The target was the abasic site processing protein: MCGRYVTPDKEAVLLRWPKIRCDVQTTWQPGTNVAPTRTVPILIQAPDGGLAVQAARWGFIPPWWSKPKPPGLTFNARVEEAATKPMWCDGFRGQRCLLPARGWYEWNNAERILDPAGRDTGQPYFIYQPAEPIMVIAGLWSVRADTGQPSYTSAMLTRAAVPDIAFIHPRMPVVLPMESIAEWLDPATPATRVNEILAMPGAGFAAHPVSPRVNQVRNEGADLMQKVQTPPASLFGPDD

The starting design was a 69-residue helical minibinder: SAEEASRRWHNIIPAYYAFHGLARRFGLDVEEVRRRFAEFAGELLGRPLSPAELQALLDRFEASLRRSQ

Computed backbone of the complex, before any changes:
């Protein structure tokens, strides 16, 4: 489950896309350990065809949702279902976004370690693209305008992990190449072309183990992305 | 002013995507959506839209699309 990632700050977004449209009141608190329900940056197409950045809740609420409590577990949408599932299909057709990210975390459940509280956990890894200091994750977004101010929500698209990182976790965010982002964001892009873009595998991923301090959502800091050394299995084998 | 521009952007994106959603049902392309959005939204873009104003704008746009068929 792709449930933790690292967001850029507003300055990094503006430097990366100097012409991006950004409302002066669009803000989010950047984080090195961002979990669902947090406010995160999303990129969408502006009415003039260029990029805009918005702040959105990571946790999708479709516009037809009428209950006071948000739907549960709507921060990821499986790419295999997004075009047809009622939760996702309207967003997939006309409200696609990108979630800019410095990288994300996954837990390798085949590697058991102890967290700082002494609890059993899978070994967390930080996963990123060395060539892209800010990568872009394909997503869906929604807006509710019935409360006096627009309220934005988002979900990441997920896919089967590529071979280079599949040893960590069987799923990954759909990471797009920079050259495809304009077509991905354009609400007029035909469904066949959207599916061609989604079929392109991400490439150039690197991953390294990190401290299980990341397991506690309240922990923050650049040290959470820092590589740690895991002990060799032979050092702690049953013959010792 | 920059403050007035910021207030206009606060509502312009939700309105644009609501226009696009309705226009998709009628097969409009992106340039036609932009033209029709400007036609119906221009009188309100100088100030923030209330939810009631946005709904009235969408109702007028939908009626215009139905007459075009």
């Amino acid at each position: 489950m792709c449930g933790r990632y690292v967001t850029p700050d507003k300055e990094a977004v503006l430097l990366r896309w100097p012409k991006i449209r950004c409302d002066v009141q669009t803000t989010w608190q950047p984080g090195t350990n961002v979990a669902p329900t947090r406010t995160v940056p999303i990129l969408i197409q502006a009415p003039d065809g260029g990029l805009a950045v918005q702040a959105a809740r990571w946790g999708f609420i479709p516009p037809w949702w009428s209950k006071p409590k948000p739907p549960g577990l709507t921060f990821n949408a499986r790419v295999e279902e997004a075009a047809t599932k009622p939760m996702w299909c309207d967003g997939f057709r006309g409200q696609r976004c990108l979630l800019p990210a410095r990288g994300w975390y996954e837990w390798n459940n085949a590697e058991r370690i102890l967290d700082p509280a002494g609890r059993d956990t899978g070994q967390p890894y930080f996963i990123y693209q060395p060539a892209e200091p800010i990568m872009v994750i394909a997503g869906l977004w929604s807006v509710r305008a019935d409360t006096g101010q627009p309220s934005y929500t988002s979900a990441m698209l997920t896919r089967a992990a590529v071979p280079d990182i599949a040893f960590i976790h069987p799923r990954m965010p759909v990471v797009l190449p920079m050259e495809s982002i304009a077509e991905w964001l354009d609400p007029a892009t035909p469904a066949t072309r959207v599916n061609e873009i989604l079929a392109m595998p991400g490439a150039g991923f690197a991953a390294h183990p990190v401290s299980p301090r990341v397991n506690q959502v309240r922990n923050e800091g650049a040290d959470l992305m820092q590589k740690v050394q895991t002990p060799p299995a032979s050092l702690f084998g049953p013959d010792d | 002013s920059a403050e007035e521009a910021s207030r206009r952007w606060h509502n312009i994106i939700p309105a644009y995507y609501a226009f696009h959603g309705l226009a998709r049902r009628f097969g409009l392309d992106v340039e036609e959506v932009r033209r029709r959005f400007a036609e119906f939204a221009g009188e309100l873009l100088g100030r923030p839209l209330s939810p009631a104003e946005l709904q009235a704008l969408l109702d007028r746009f939908e009626a215009s699309l139905r007459r075009s068929q």

The site combined target strands bearing I44, W141 and V143 with loops bearing D23, P47, P150 and P187. The binder lay across it mainly with its first helix. All structures and changes in binding described here were computed, and none was checked by measurement.

## Step 1: E3D+H10T+H20R

In helix 1, binder H10 rested against target Q149 and P150, H20 touched target P187, and E3 had no steady partner. Applied to this binder, E3D+H10T+H20R was predicted to be highly detrimental to binding. No reliable bound arrangement emerged. Losing the histidine contacts may have mattered, but no mutation was isolated. The starting sequence remained the working design.

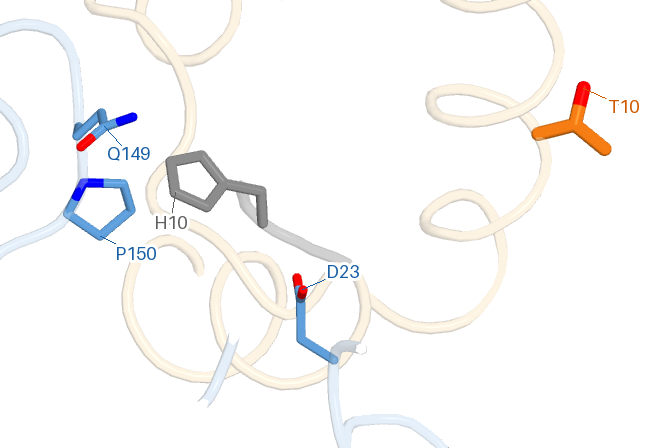
H10T, overlaid on the earlier pose near target D23, Q149 and P150, with the old side chain gray, the new one orange and target residues blue. The close-ups each come from a single predicted structure, whose polar contacts are dashed; only those that persist from model to model count as bonds in the text.

## Step 2: G46D

Binder G46 lay in a loop without steady target contact. Under G46D, predicted binding was better, and the mutation was kept. The aspartate made no steady contact either, but binder W9 gained packing against target D23 and A52, and binder I13 against target Y152, while some other contacts lapsed. Replacing a flexible glycine may have steadied the loop.

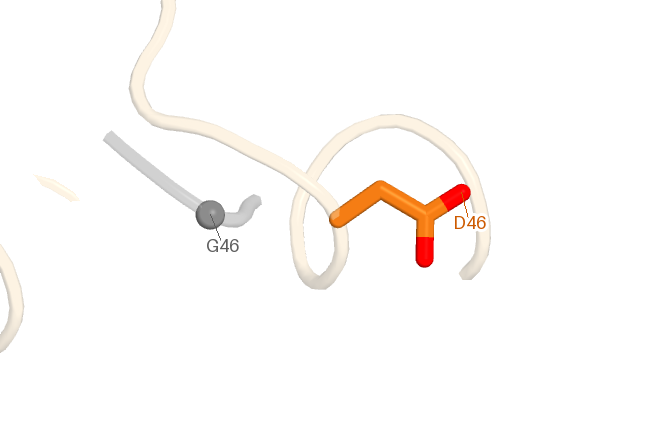
G46D, with no target residue close enough to draw.

## Step 3: Y16F+Y17L+V30R

Binder Y16 and Y17 both hydrogen-bonded to target Q45 and together covered target P47, W141 and P187. Binder V30, in helix 2, touched target A188. With Y16F+Y17L+V30R, the binder was predicted to bind far less tightly and could not be placed with confidence. Removing both tyrosine hydroxyls was a plausible cause, though the three effects could not be separated.

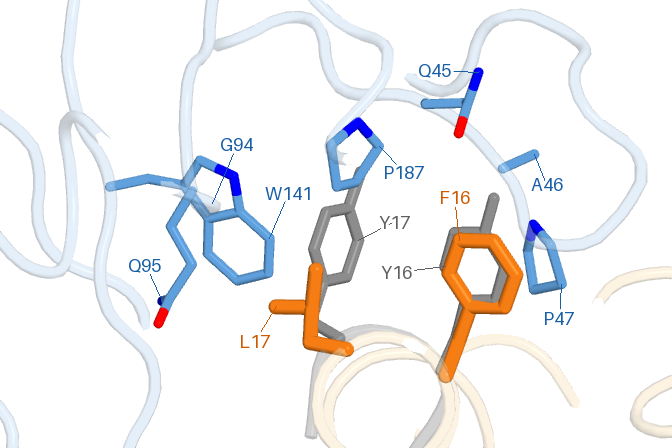
Y17L and Y16F near target Q45, P47, W141 and P187.

## Step 4: E39R

Binder E39, in helix 2, had no lasting target contact. Against the working design, E39R was predicted to leave binding essentially unchanged, and it was not adopted. Arginine also found no partner, which probably explained why the charge reversal mattered little.

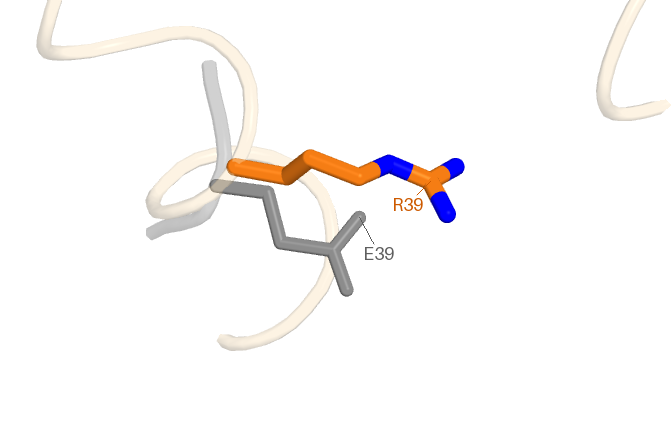
E39R, with no target residue in range.

## Step 5: A56E

Binder A56, in helix 3, did not engage the target. When A56E was introduced into the working design, predicted binding was greatly weakened, and no dependable pose remained. Target contacts did not explain this. The larger, charged side chain may have disturbed the binder's own fold.

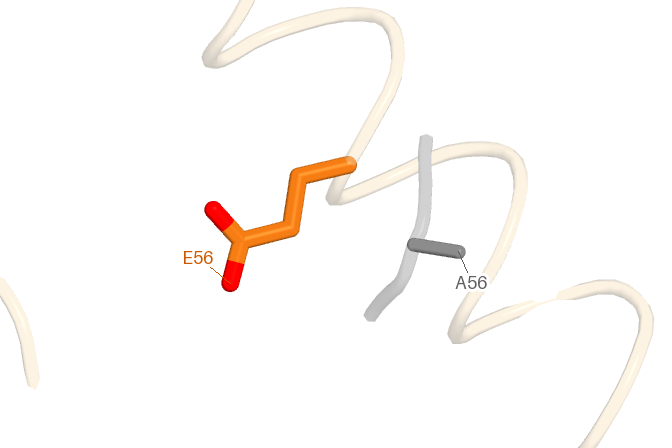
A56E, with no target residue nearby.

## Step 6: A2F

Binder A2, near the start of helix 1, only grazed target V24. For the A2F variant, the predicted affinity declined. Phenylalanine made the same marginal contact despite its bulk, so the interface offered no clear reason for the loss.

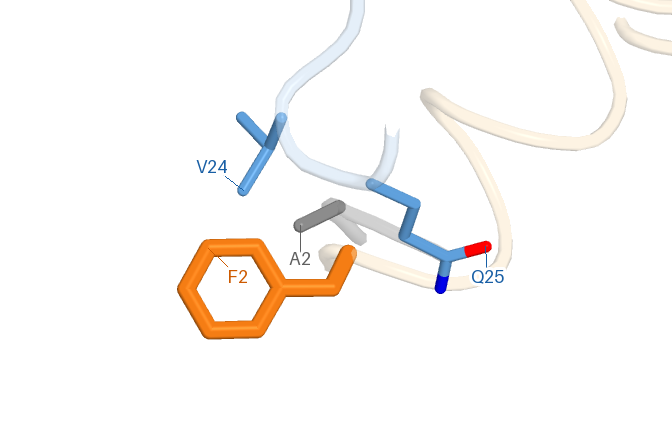
A2F near target V24 and Q25.

## Step 7: I12E+D29E+E39R

Binder I12, in helix 1, leaned on target P47, while its loop residue D29 and helix 2 residue E39 had no steady contacts. Applied together, I12E+D29E+E39R were predicted to be highly beneficial for binding, and all three were carried forward.

Binder E12 merely brushed target P47, and E29 and R39 stayed unengaged. Elsewhere, binder H10 gained a hydrogen bond to target Y152, and binder I13 and P51 gained packing against target W141 and P150, respectively. Binder V30 left target A188. The benefit may have come from a reseating of the binder. E39R alone had been neutral, pointing to the other mutations or to the combination.

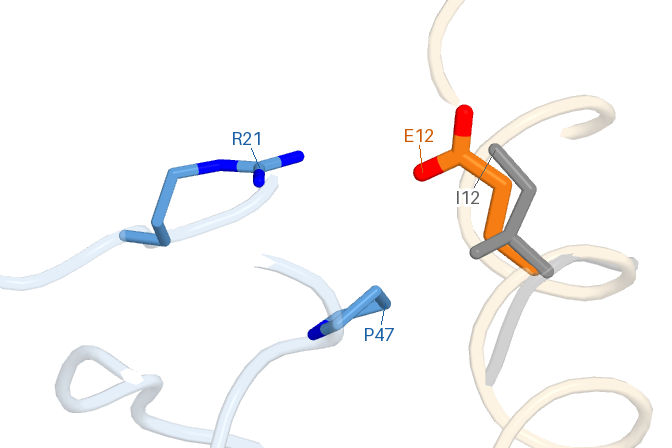
I12E near target R21 and P47.

## Step 8: P14M

Binder P14 sat within helix 1, against target V143. Under P14M, modelled binding was better, and the mutation joined the working design. Methionine kept that contact and reached target A145. In helix 3, binder Q55 gained packing against target R144 and a hydrogen bond to the target A145 backbone, and binder D59 formed a salt bridge with R144. The longer nonpolar side chain probably fitted this patch better, and removing proline may have regularized the helix.

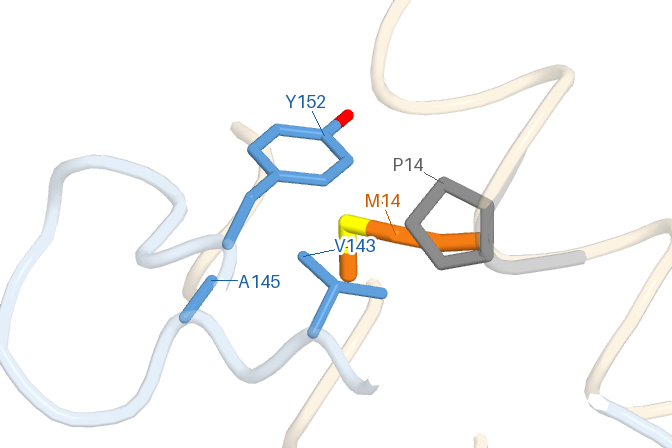
P14M near target V143, A145 and Y152.

## Step 9: E3D+Y17R+A52G

Binder Y17 hydrogen-bonded to the target Q45 backbone and lay against target Q95, W141 and P187. Binder E3 grazed target Q25, and binder A52, in helix 3, touched target G148. With E3D+Y17R+A52G, the binder appeared in the prediction to bind far less tightly.

Binder D3 gained a hydrogen bond to target Q25, but binder R17 lost target Q45 and P187, and binder G52 made only glancing contacts. Binder R24 also came near the like-charged target R93. Arginine probably replaced the aromatic ring poorly, although glycine could also have loosened helix 3.

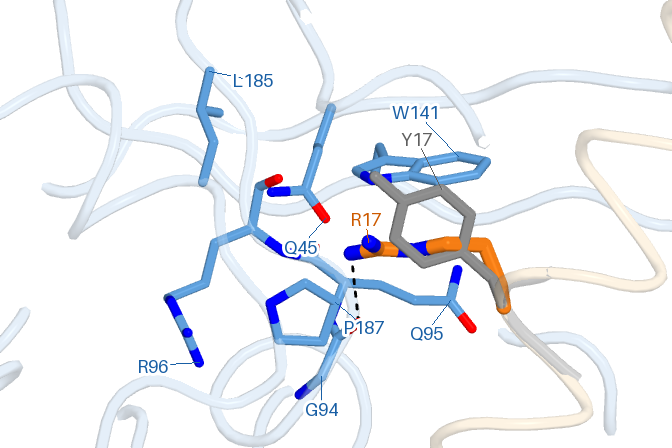
Y17R near target Q45, Q95, W141 and P187.

## Step 10: D59Q

Binder D59 paired with target R144 but also lay near the negative target D146. Against the working design, D59Q was predicted to give an equally good binder, and it was not kept. Glutamine made no steady contact, while binder Q55 gained a hydrogen bond to target D146. Losing an attraction and a repulsion together may have balanced out.

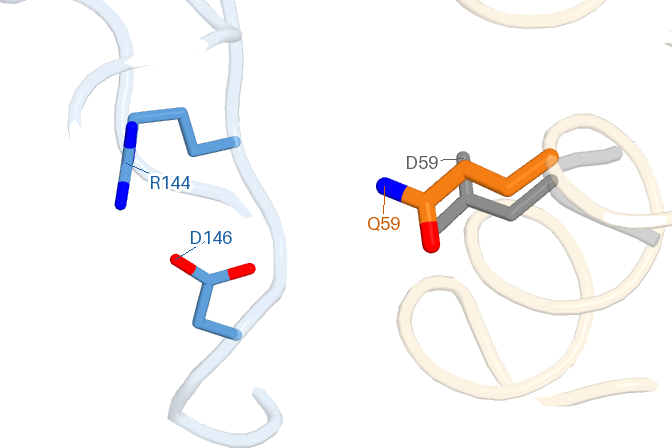
D59Q near target R144 and D146.

## Step 11: A2E

Binder A2 lightly touched target V24 and Q25. When A2E was introduced, computed binding was left essentially unchanged, so alanine stayed. Glutamate settled against target V24, a contact apparently too peripheral to help.

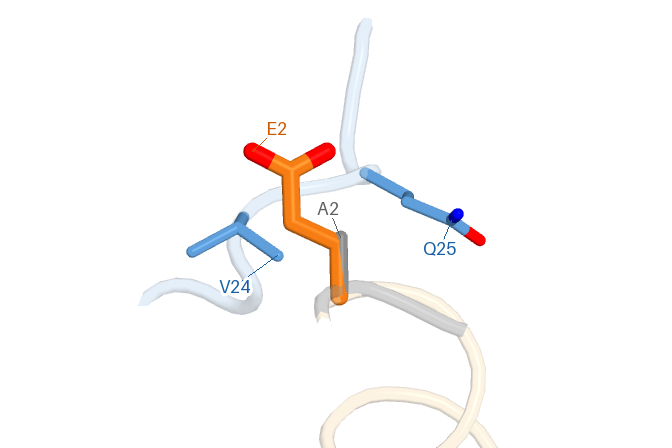
A2E near target V24 and Q25.

## Step 12: Y17L

Binder Y17, which bonded to the target Q45 backbone and contacted target Q95, W141 and P187, was now mutated alone. For the Y17L variant, the predicted affinity declined sharply. Leucine still touched target Q95 and W141 but lost the hydrogen bond and the P187 contact. Binder I13 also left target I44, and binder Q55 lost its backbone bond to target A145. Nonpolar bulk alone seemed insufficient here: tyrosine probably anchored the helix by combining a flat ring with a well-placed hydroxyl.

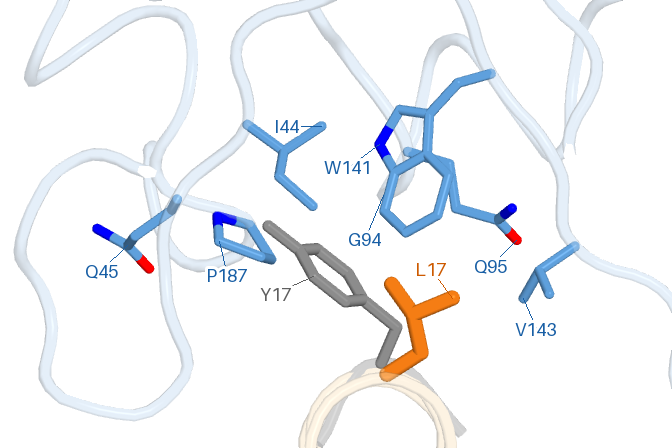
Y17L near target I44, Q45, Q95, W141 and P187.

## Step 13: A2L+R24E+Q55D

Binder A2 skimmed target V24 and Q25. Binder R24, in helix 1, hydrogen-bonded to the target R93 backbone, and binder Q55 bonded to the target A145 backbone while resting on target R144. Applied to this binder, A2L+R24E+Q55D was predicted to be detrimental to binding.

Binder L2 engaged target V24 and Q25 more closely, but E24 and D55 lost both backbone bonds, and the salt bridge to target R144 disappeared. Carboxylates cannot donate hydrogen bonds to backbone carbonyls, which may have explained the decline, though no single mutation could be blamed.

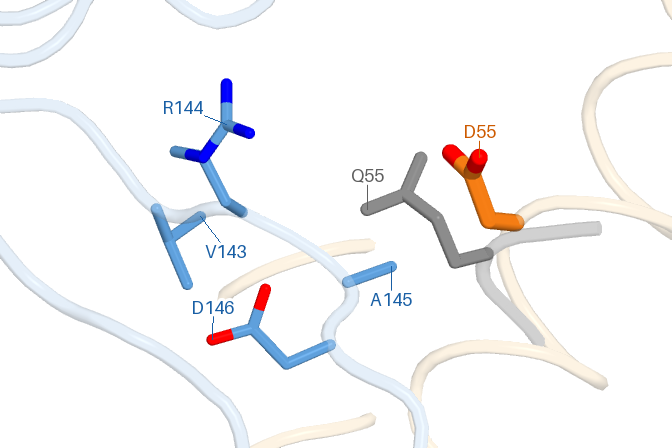
Q55D near target R144, A145 and D146.

## Step 14: A5V+H10G+E12D

Binder H10 lay against target P150 and hydrogen-bonded to target Y152. Binder A5 grazed target D23, and binder E12 grazed target R21 and P47. Under A5V+H10G+E12D, predicted binding was about the same, and the working design stood. Glycine gave up nearly all the histidine's contacts, while V5 and D12 remained marginal. New packing of binder W9 against target A46 and P47, and of binder M14 against target P150, may have compensated.

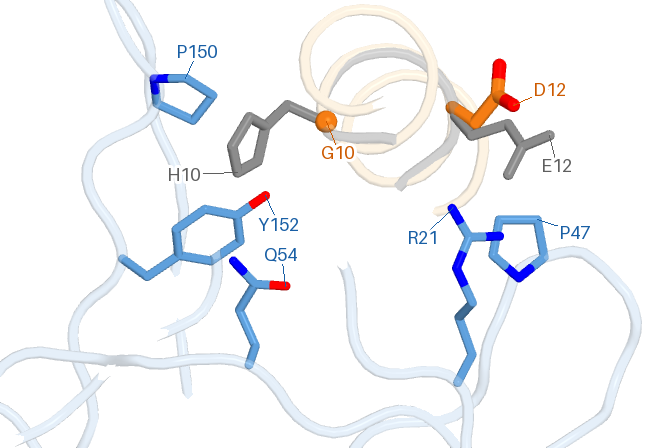
H10G and E12D near target R21, P47, P150 and Y152.

## Step 15: E3R+W9R+A52G

Binder W9 nestled against target R21, D23 and A52 and hydrogen-bonded to target Q54. Binder E3 brushed target Q25, and the binder's own A52 met target G148. With E3R+W9R+A52G, the binder was expected to bind far less tightly, and no trustworthy complex resulted. Trading a broad indole ring for a positive charge beside target R21 was a likely cause. However, A52G had also been part of the large loss in step 9 and could have contributed.

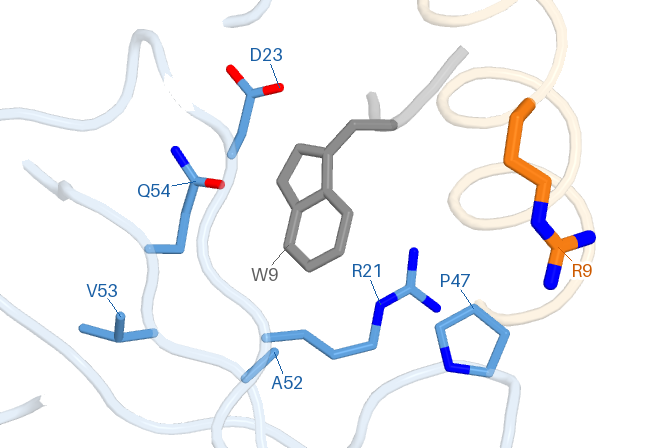
W9R, overlaid on the earlier pose near target R21, D23, A52 and Q54.

## Step 16: A5M

Binder A5, early in helix 1, scarcely reached target D23. Against the working design, A5M was predicted to leave binding much as it was, and it was not adopted. Methionine only skimmed target D23 and V24, suggesting that this position had no pocket to fill.

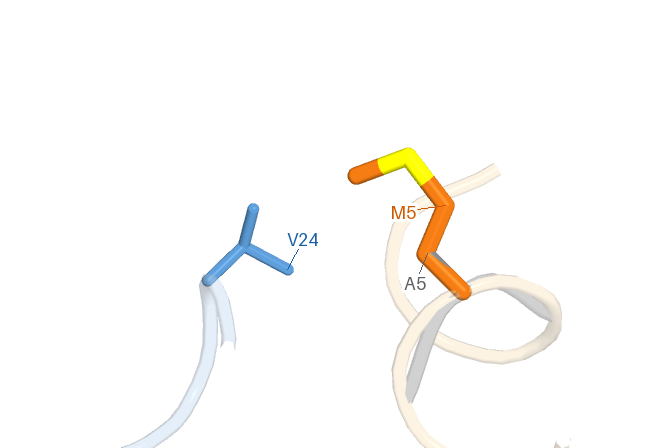
A5M near target V24.

## Step 17: S6N+E12K+Y16K

Binder S6 hydrogen-bonded to target D23 and Q25, and binder E12 grazed target R21 and P47. Binder Y16 bonded to target Q45 and covered target P47 and P187. When S6N+E12K+Y16K was introduced, modelled binding was left essentially unchanged, and the mutations were not kept. Binder N6 retained the bond to target D23, K12 lay against target P47, and K16 bonded to target Q45. The replacements apparently preserved enough hydrogen bonding and packing to make the ring at position 16 dispensable.

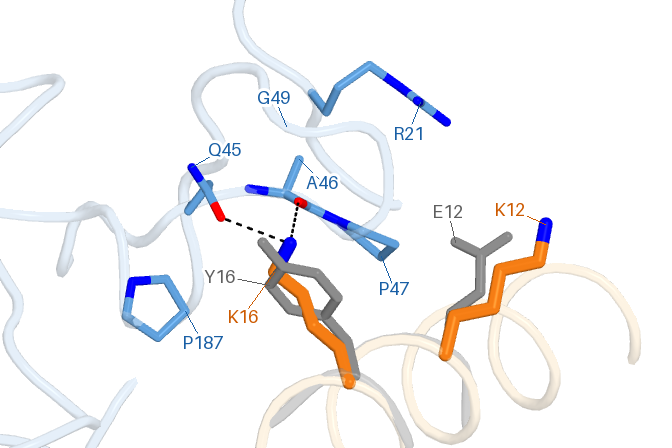
Y16K and E12K near target Q45, A46, P47 and P187.

## The resulting design

The best design carried I12E+P14M+D29E+E39R+G46D and was predicted to bind far better than the start, with a confidently modelled interface.

Its sequence was: SAEEASRRWHNEIMAYYAFHGLARRFGLEVEEVRRRFARFAGELLDRPLSPAELQALLDRFEASLRRSQ

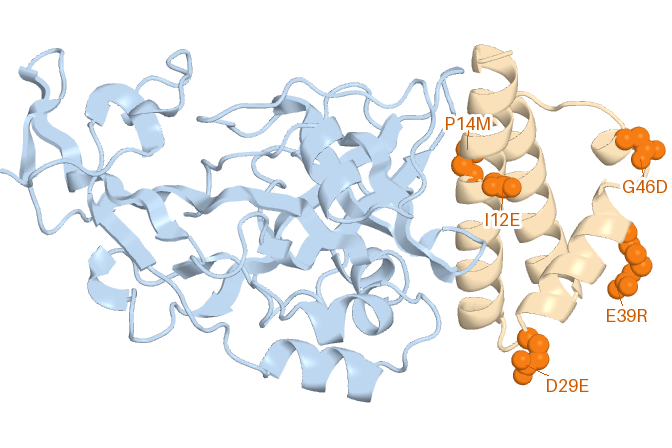
The final complex, with the target pale blue, the binder pale orange and side chains that differ from the start as orange spheres.

The predictions favored an interface carried by binder helix 1. The clearest preference was for tyrosine at 17, bonded to the target Q45 backbone and packed against target W141 and P187. Methionine was favored over proline at 14, facing target V143 and A145. Tryptophan at 9, hydrogen-bond donors at 24 and 55, and alanine at 52 also seemed preferred, though only combined mutations tested them. Binder I13 supplied nonpolar packing but was never varied.

Binder positions 5, 6, 10, 12, 16 and 59 tolerated some substitutions, with polar residues at 6 and 16 keeping hydrogen bonds. Outside the main contacts, the predictions favored aspartate at binder position 46 and I12E+D29E+E39R as a group. They argued against leucine at 17, glutamate at 56 and phenylalanine at 2 and, less certainly, against arginine at 9 or 17, glycine at 52, and acidic residues at 24 and 55.